The starting design is a 113-residue nanobody (VHH) directed at a PqqD family protein from Mycoplasmatota.

Target sequence: MNKDIEIKKSPKKLYIFSEDREIILEDNSKAYVLFEIIENGEKFLVLTNGEAFIFTKEVNNRLEELEDSGEIEILLDLLSDFLDENILVDKDGNSIMDKLILDSEETNE

Starting nanobody: QVQLVESGGGLVQPGRSLRLSCAASGYTVSTKNTAWYRQAPGKQRELVASIFASGVTVYADSVKGRFTISRDNGKNTVYLQMNSLKPEDTAVYYCNVLFGRYWGQGTQVTVSS

The two are predicted to dock like this:
């Protein structure tokens, strides 16, 4: 039985601080949409403010931060996959991964 | 320079309690999502508990009701209070930011009669 080897693509730069991703939270702070999904008719959004991830659900046209561990665990799995495929960068193309997830040491390539 | 130093592990009897500490430097714990992980010999590292920047906490099913994650922002430290310890909780415990790739030595917890 052959084991299929998937060669993982290098992560792509994702410019996340753009107007089309921007959401103004109820405390007037800015957050940026990384991705959204629909599960069982509910819309979930994973956001970042450049410092941490924010896990939300749309309820009555408002975003509410998730507190349900089951929903959060699902989004953590999806976010893990998302971060494997994308390097989040600022407007100048500089990675914010060191600040956001304390990324590992750089290597030349 | 980011550092996370775990402490508070030890050898305890089943049913006893331990409190683990994660002292952070180089970042502010209140602005990050911090998590405790554990790894038993021959097993994959697993997520145990997390505390998000907002203060929301999440727990693995195997520890719900027994473990409590918390933080003291004044000391820039995250804690894991482990009650009703079982032999299955035996592992090296690590703290990290969520999805962080930088791992320390961890702190050994051994629960044995």
């Amino acid at each position: 039985m052959n084991k299929d080897i998937e060669i993982k693509k290098s992560p792509k730069k994702l410019y996340i601080f753009s107007e089309d991703r921007e959401i103004i939270l109820e405390d007037n702070s800015k957050a940026y949409v990384l991705f959204e999904i629909i599960e069982n008719g509910e819309k979930f959004l994973v956001l970042t403010n450049g410092e941490a991830f924010i896990f939300t659900k749309e309820v009555n046209n408002r975003l509410e931060e998730l507190e349900d561990s089951g929903e959060i665990e699902i989004l953590l799995d999806l976010l893990s996959d998302f971060l494997d495929e994308n390097i989040l960068v600022d407007k100048d193309g500089n990675s914010i991964m060191d600040k956001l997830i304390l990324d590992s040491e750089e290597t030349n390539e | 320079q980011v550092q996370l130093v775990e402490s508070g592990g030890g050898l305890v009897q089943p049913g006893r309690s331990l409190r683990l500490s994660c002292a952070a430097s180089g970042y502010t714990v209140s602005t990050k999502n911090t998590a405790w992980y554990r790894q038993a010999p021959g097993k994959q590292r697993e997520l145990v508990a997390s505390i998000f920047a907002s203060g929301v906490t999440v727990y693995a099913d195997s520890v719900k009701g027994r473990f409590t994650i918390s933080r003291d922002n004044g000391k820039n430290t995250v804690y894991l209070q482990m009650n009703s310890l079982k032999p299955e909780d035996t592992a090296v415990y690590y703290c990290n930011v969520l999805f962080g790739r930088y791992w320390g030595q961890g702190t050994q917890v051994t629960v044995s009669s």

All structures and binding effects described here are computed and would need testing by experiment. Residues are numbered sequentially along each chain, not by an antibody scheme.

The nanobody's CDR3 covers a hydrophobic patch, with Phe99 against target Phe53, Leu76, Leu79, Ser80, Leu83 and Ile101, while nearby Arg101 forms a salt bridge to target Asp103. In CDR1, Lys32 and Asn33 hydrogen-bond to the target backbone. In CDR2, Phe52 rests on target Phe55 and Ile72, Ser54 hydrogen-bonds to target Glu65, and Val56 and Val58 lie along target Glu67, Ser69 and Ile72. Each variant is made from the current lead, initially this design, and compared with it.

## Variant 1: T31S and Y102S

Together, T31S and Y102S are predicted to improve binding. CDR1 position 31 loses a methyl group and stays in marginal contact with target Glu51 and Ala52. In CDR3, Tyr102 only grazes target Leu102, and serine grazes both Leu102 and Asp103. Binder Phe99 loses its contact with target Ile101. These contacts do not explain the gain. Both substitutions are carried forward.

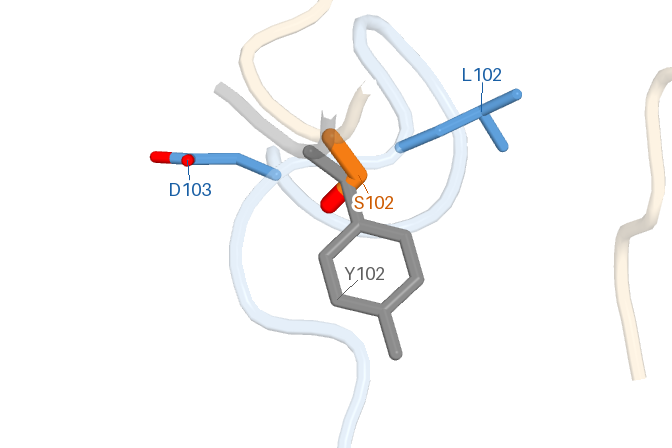
Y102S beside target Leu102 and Asp103, with the old side chain in gray, the new one in orange and target residues in blue. Only one of the repeated predictions is pictured each time, with dashes for its possible hydrogen bonds; the text goes by what most predictions agree on, which may be fewer bonds.

## Variant 2: V56L and F99L

V56L with F99L leaves the modelled interaction about the same, and neither is kept. Leu56, like valine, lies against target Glu65 and Glu67. Leu99 retains target Phe53, Leu76 and Leu79 but falls short of Ser80 and Leu83. Elsewhere, binder Leu47 and Val58 gain contacts, while Val97 parts from target Ile101. The gains and losses may offset one another.

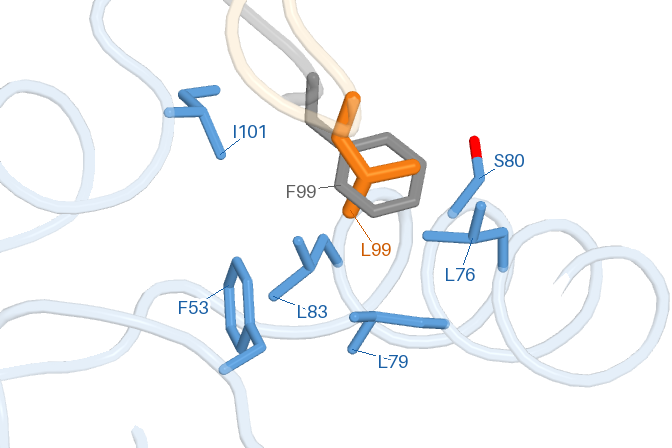
F99L among target Phe53, Leu76, Leu79, Ser80, Leu83 and Ile101.

## Variant 3: L98W and R101Q

The CDR3 pair L98W and R101Q is strongly disfavored by the calculation. Tryptophan keeps leucine's contacts with target Phe55 and Leu76 and adds Ile72, but the pose shifts and binder Phe52 and Val97 lose contacts. Neutral Gln101 touches target Asp103 without the salt bridges that arginine makes to Asp84 and Asp103 in the current lead. Added bulk, lost charge or both could be responsible.

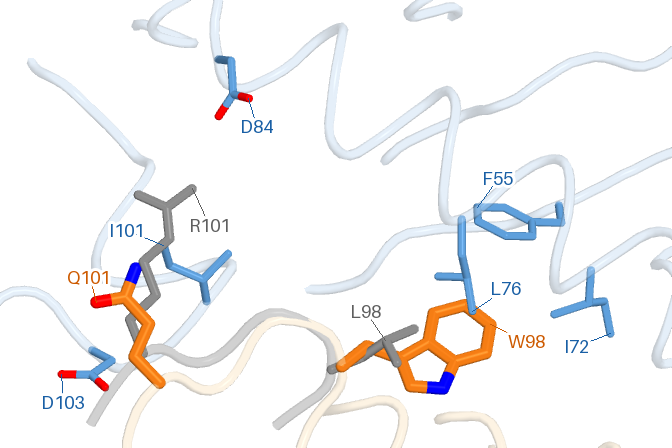
L98W and R101Q with target Phe55, Ile72, Leu76, Asp84, Ile101 and Asp103.

## Variant 4: S54L

With S54L alone, the modelled interaction gets much weaker. The CDR2 serine hydrogen-bonds to target Glu65, whereas leucine can only lean against it. Replacing a hydroxyl with a larger, nonpolar group beside a carboxylate probably leaves that charge less well satisfied.

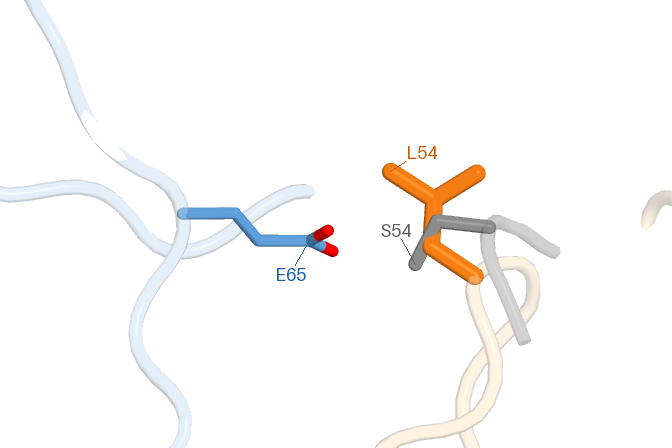
S54L next to target Glu65.

## Variant 5: F52L

The calculation favors F52L, which joins the current lead. Phenylalanine at this CDR2 position touches target Phe55 and Ile72, while leucine keeps only Phe55. The lost contact does not itself explain the gain, although a smaller hydrophobic side chain may let the loop settle more comfortably.

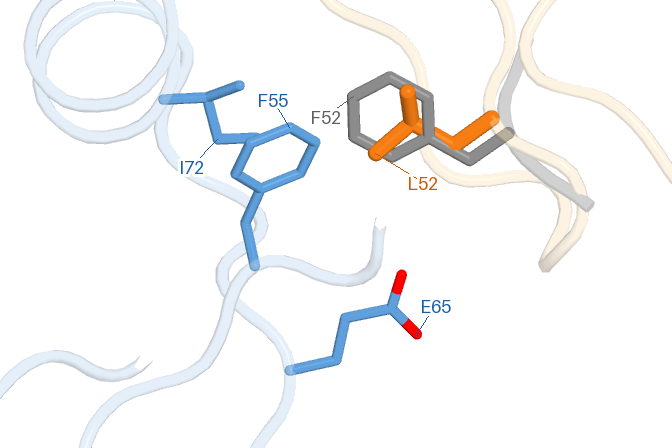
F52L near target Phe55, Glu65 and Ile72.

## Variant 6: F99L and R101Y

Combining F99L with R101Y is predicted to impair binding severely. Leu99 again misses target Ser80 and Leu83. Tyr101 keeps arginine's contact with target Ile101 and adds Asp103, but removes a positive charge from an acidic neighborhood. Since F99L with V56L makes little difference, R101Y is the likelier cause, though it is not isolated and Arg101 shows no salt bridge in the current lead.

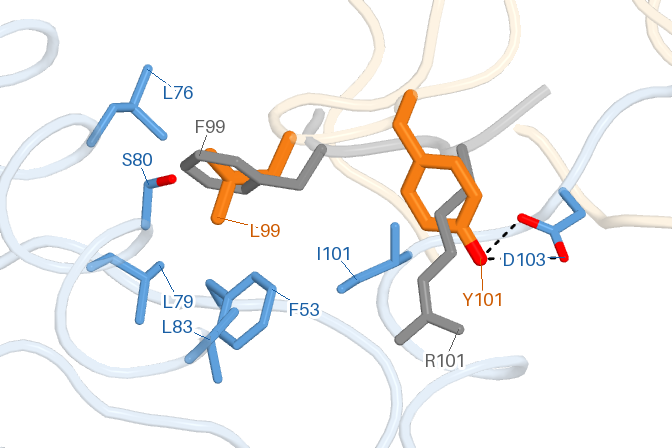
F99L and R101Y with target Phe53, Leu76, Leu79, Ser80, Leu83, Ile101 and Asp103.

## Variant 7: K32Y

K32Y makes the modelled interaction far weaker. In CDR1, Lys32 forms a salt bridge with target Glu51, hydrogen-bonds to the backbone of target Glu51 and Lys99, and touches Leu102. Tyrosine merely rests against Glu51. The pose shifts, and binder Val56 and Val58 lose contacts in CDR2, suggesting that the lysine's amino group helps position the whole nanobody.

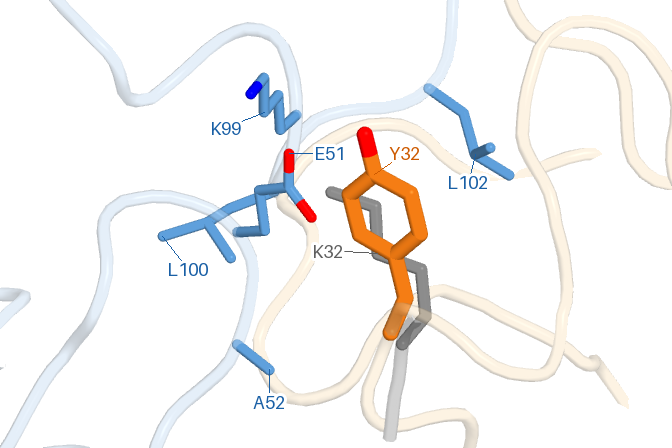
K32Y among target Glu51, Ala52, Lys99, Leu100 and Leu102.

## Variant 8: N33I and S102R

The calculation strongly disfavors N33I with S102R. Ile33 touches target Phe55 but cannot reproduce asparagine's hydrogen bond to the backbone of target Phe53. Arg102 reaches target Ser104, where serine only brushes Asp103. CDR2 gains contacts with target Ile72 and Glu73 but loses hydrogen bonds to Glu65 and Ser69. The lost hydrogen bonds plausibly outweigh the added packing, though neither substitution is tested alone.

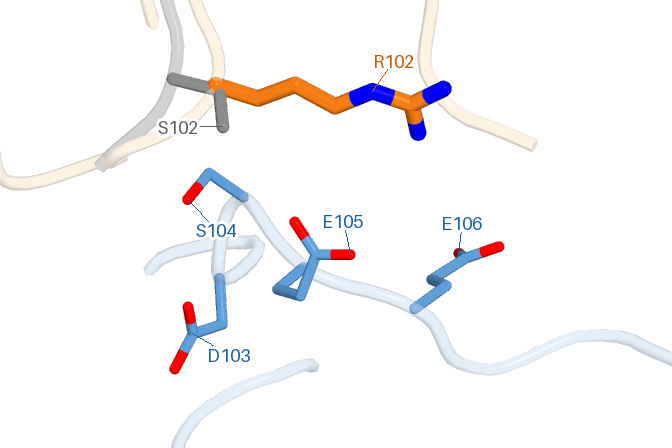
S102R near target Asp103, Ser104, Glu105 and Glu106.

## Variant 9: Y27N and N33R

Y27N and N33R, both in CDR1, are predicted to impair binding greatly. In the current lead, Tyr27 lies against target Leu102 and Asn33 bonds to the backbone of target Phe53. The variant cannot be placed reliably on the target, so its contacts are unknown. Loss of the aromatic ring or poor accommodation of the long arginine could contribute.

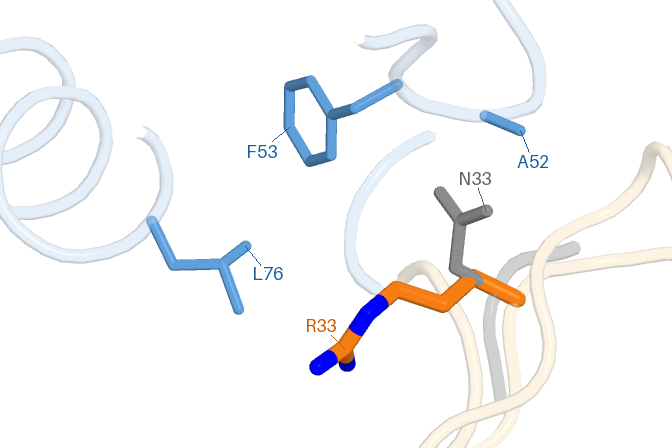
N33R near target Ala52, Phe53 and Leu76, with the variant superimposed on the current lead's pose.

## Variant 10: V97Q and F99Y

The modelled interaction gets much weaker with V97Q and F99Y in CDR3. Gln97 retains valine's contacts with target Ile101 and Leu102 and adds hydrogen bonds to the backbone of target Lys99, Leu100 and Leu102. Tyr99 keeps phenylalanine's contacts, touches target Ile101 and bonds to the backbone of target Leu76. Binder Val56 loses target Glu65. Burying polar groups in this hydrophobic region may cost more than the new hydrogen bonds return.

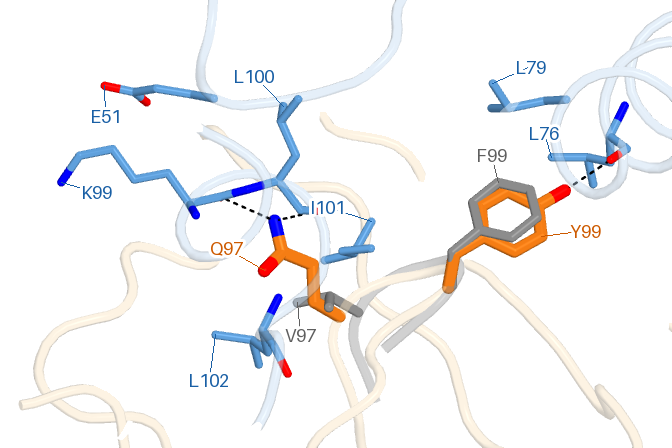
V97Q and F99Y with target Glu51, Leu76, Leu79 and Lys99 through Leu102.

## Variant 11: N33Q and S102I

N33Q with S102I is heavily disfavored by the calculation. No dependable pose emerges, so the fate of the bond from Asn33 to target Phe53 is unknown, as is that of the light contact from Ser102 to target Asp103. Glutamine preserves the amide but extends it by a methylene group, which may spoil the bonding geometry. Ile102 could also contribute.

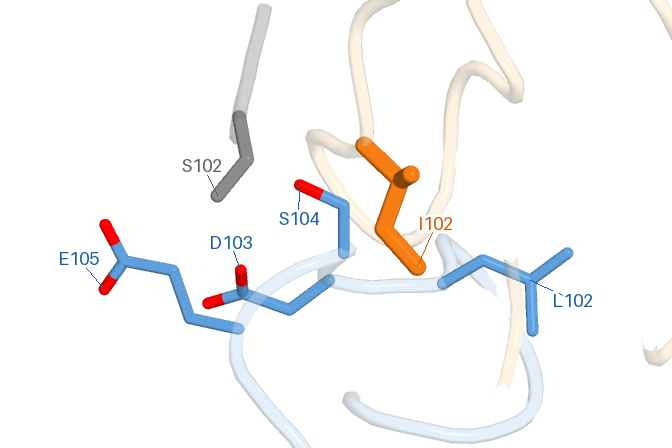
S102I near target Leu102 through Glu105, with the variant overlaid on the current lead's pose.

## Variant 12: V56I and S102R

With V56I and S102R, the modelled interaction gets stronger, and both enter the current lead. Ile56 meets the same target residues as valine, Glu65 and Glu67. Arg102 lies against target Leu102, replacing serine's glancing contact with Asp103. Neighboring binder Arg101 gains a salt bridge to target Asp84, a hydrogen bond to the backbone of target Leu83 and a backbone-to-backbone bond with target Ile101.

This better-seated CDR3 may explain the gain, although neither substitution can take sole credit. That Arg102 is tolerated here also points to N33I as the main liability in variant 8.

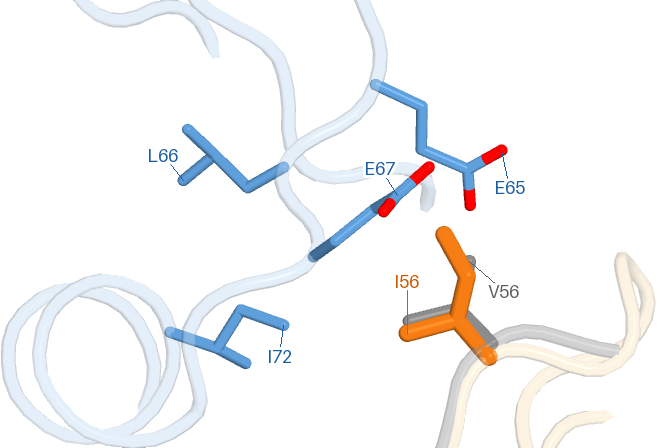
V56I beside target Glu65, Leu66, Glu67 and Ile72.

## Variant 13: S31L and F99W

S31L plus F99W is predicted to impair binding sharply. Ser31 hydrogen-bonds to target Glu51 in the current lead, whereas leucine only skims Glu51 and Ala52. Trp99 gains a bond to the backbone of target Leu76 but loses phenylalanine's contacts with target Phe53 and Leu79. The missing serine hydroxyl and a poorer fit of the larger ring are both plausible causes.

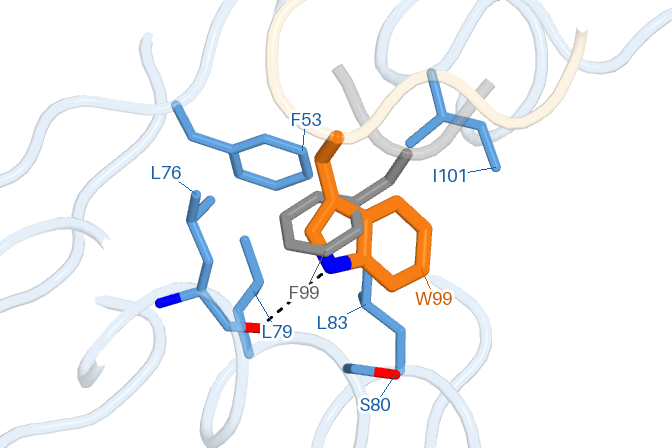
F99W among target Phe53, Leu76, Leu79, Ser80, Leu83 and Ile101.

## Variant 14: N33V and S54G

The calculation disfavors N33V with S54G by a wide margin. It gives no reliable pose from which to read new contacts. Neither replacement has the polar side chain that links Asn33 to the backbone of target Phe53 or Ser54 to target Glu65, so the result is consistent with these hydrogen bonds being important.

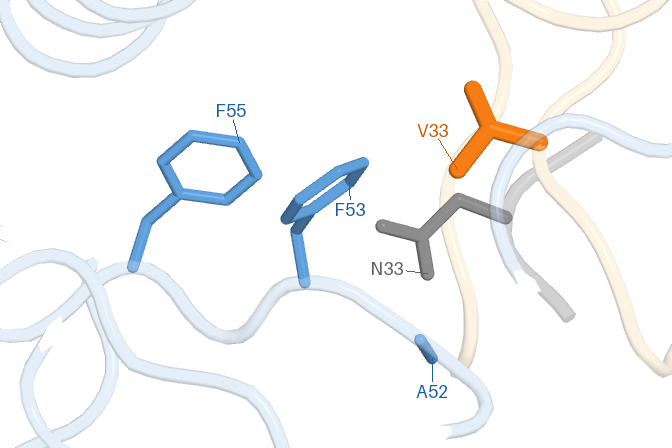
N33V near target Ala52, Phe53 and Phe55.

## Variant 15: I56T and R102Y

I56T and R102Y together weaken the modelled interaction greatly. Thr56 keeps isoleucine's contact with target Glu67 but trades Glu65 for a bond to the backbone of target Leu66. Tyr102 bonds to target Glu105 instead of resting on Leu102. Elsewhere, binder Tyr59 and Arg101 lose hydrogen bonds to target Ser69 and Leu83, respectively, and binder Leu98 leaves target Phe55. The new bonds appear to come at the expense of the surrounding interface.

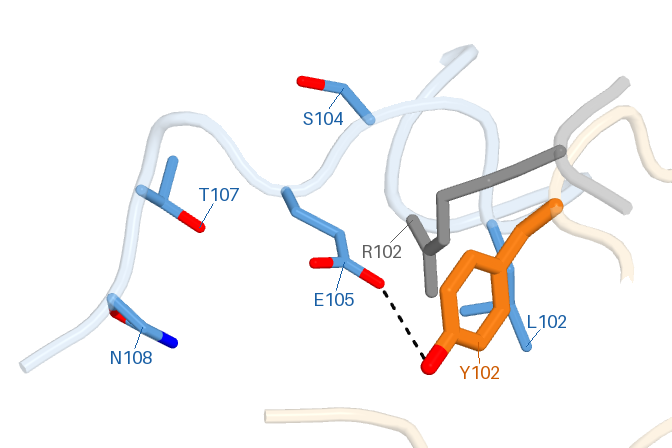
R102Y with target Leu102, Ser104, Glu105, Thr107 and Asn108.

## Variant 16: Y59H

Predicted binding is essentially unchanged by Y59H, which is not adopted. In CDR2, the backbone of Tyr59 hydrogen-bonds to target Ser69, while histidine makes only faint contact with Ser69 and Glu73. Binder Val58 also loses target Ser69, suggesting that these contacts contribute little by themselves.

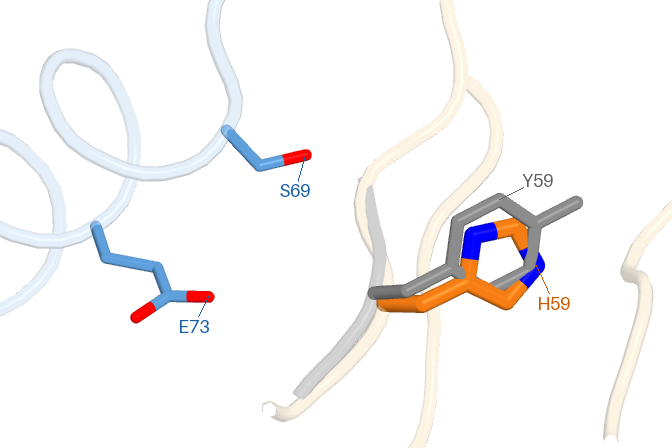
Y59H near target Ser69 and Glu73.

## Variant 17: S31T and N33Y

S31T with N33Y is predicted to impair binding severely. The pose is too uncertain to show what replaces the hydrogen bonds from Ser31 to target Glu51 and from Asn33 to target Phe53. The starting design accommodates Thr31, so the bulky Tyr33 is the more likely cause.

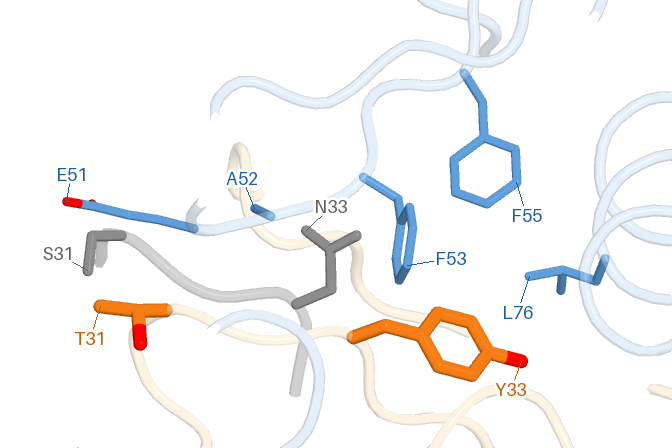
S31T and N33Y with target Glu51, Ala52, Phe53, Phe55 and Leu76.

## Variant 18: T57Y and V58M

The modelled interaction gets weaker with T57Y and V58M in CDR2. Thr57 lightly touches target Glu67 and Ser69, and tyrosine finds no stable partner. Met58 keeps valine's contact with target Ile72 but loses Ser69, as does the backbone of binder Tyr59. Similar losses are tolerated in variant 16, so they do not fully explain this decline.

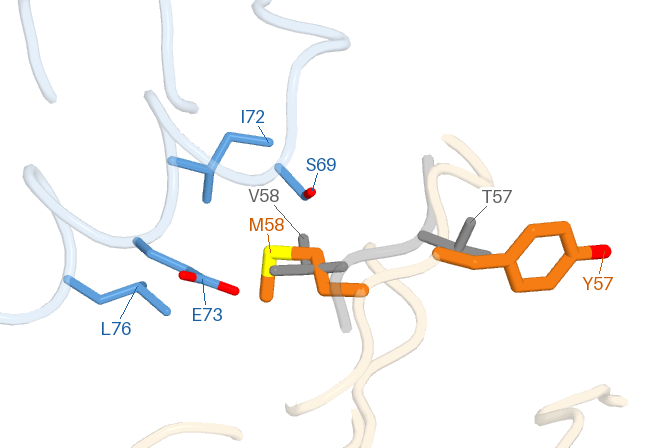
T57Y and V58M near target Ser69, Ile72, Glu73 and Leu76.

## The final design

Variant 12 is the best design overall and is predicted to bind far better than the start. Relative to the starting sequence, it carries T31S, F52L, V56I and Y102R, the last by way of serine.

Final nanobody: QVQLVESGGGLVQPGRSLRLSCAASGYTVSSKNTAWYRQAPGKQRELVASILASGITVYADSVKGRFTISRDNGKNTVYLQMNSLKPEDTAVYYCNVLFGRRWGQGTQVTVSS

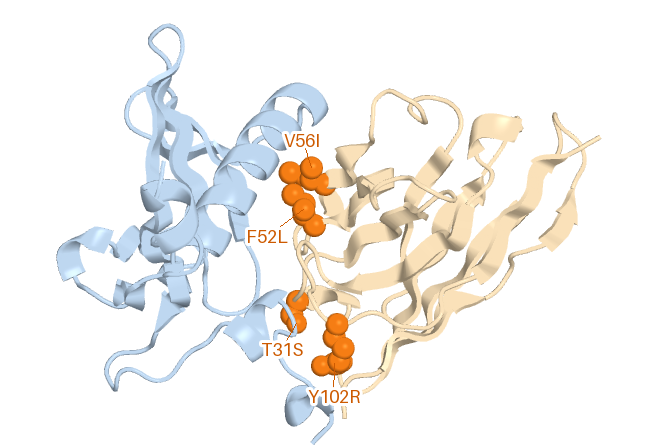
The final complex, with the target in pale blue, the binder in pale orange and side chains that differ from the start as orange spheres.

## What the target wants from a binder

The predictions favor a hydrophobic CDR3 center surrounded by well-placed polar groups. Binder Phe99 spans the patch around target Phe53, Leu76, Leu79 and Leu83, supported by nonpolar Val97 and Leu98. Positive charge appears to suit binder position 32, where lysine reaches the backbone of target Glu51 and Lys99, and position 101, where arginine meets target Asp84 and Asp103.

Short hydrogen-bonding side chains are favored at binder positions 31, 33 and 54. Every variant that replaces Asn33 fares far worse in the calculation, though each carries a second substitution. The predicted gains come with Leu52 and, as members of pairs, Ser31, Ile56 and serine or arginine at position 102.

The predictions argue most directly against tyrosine at binder position 32 and leucine at 54. Paired substitutions also caution against replacing Asn33, neutralizing Arg101, or adding bulk or polarity at positions 97 to 99. Extra contacts alone are a poor guide, since several variants gain hydrogen bonds while their modelled interaction gets much weaker.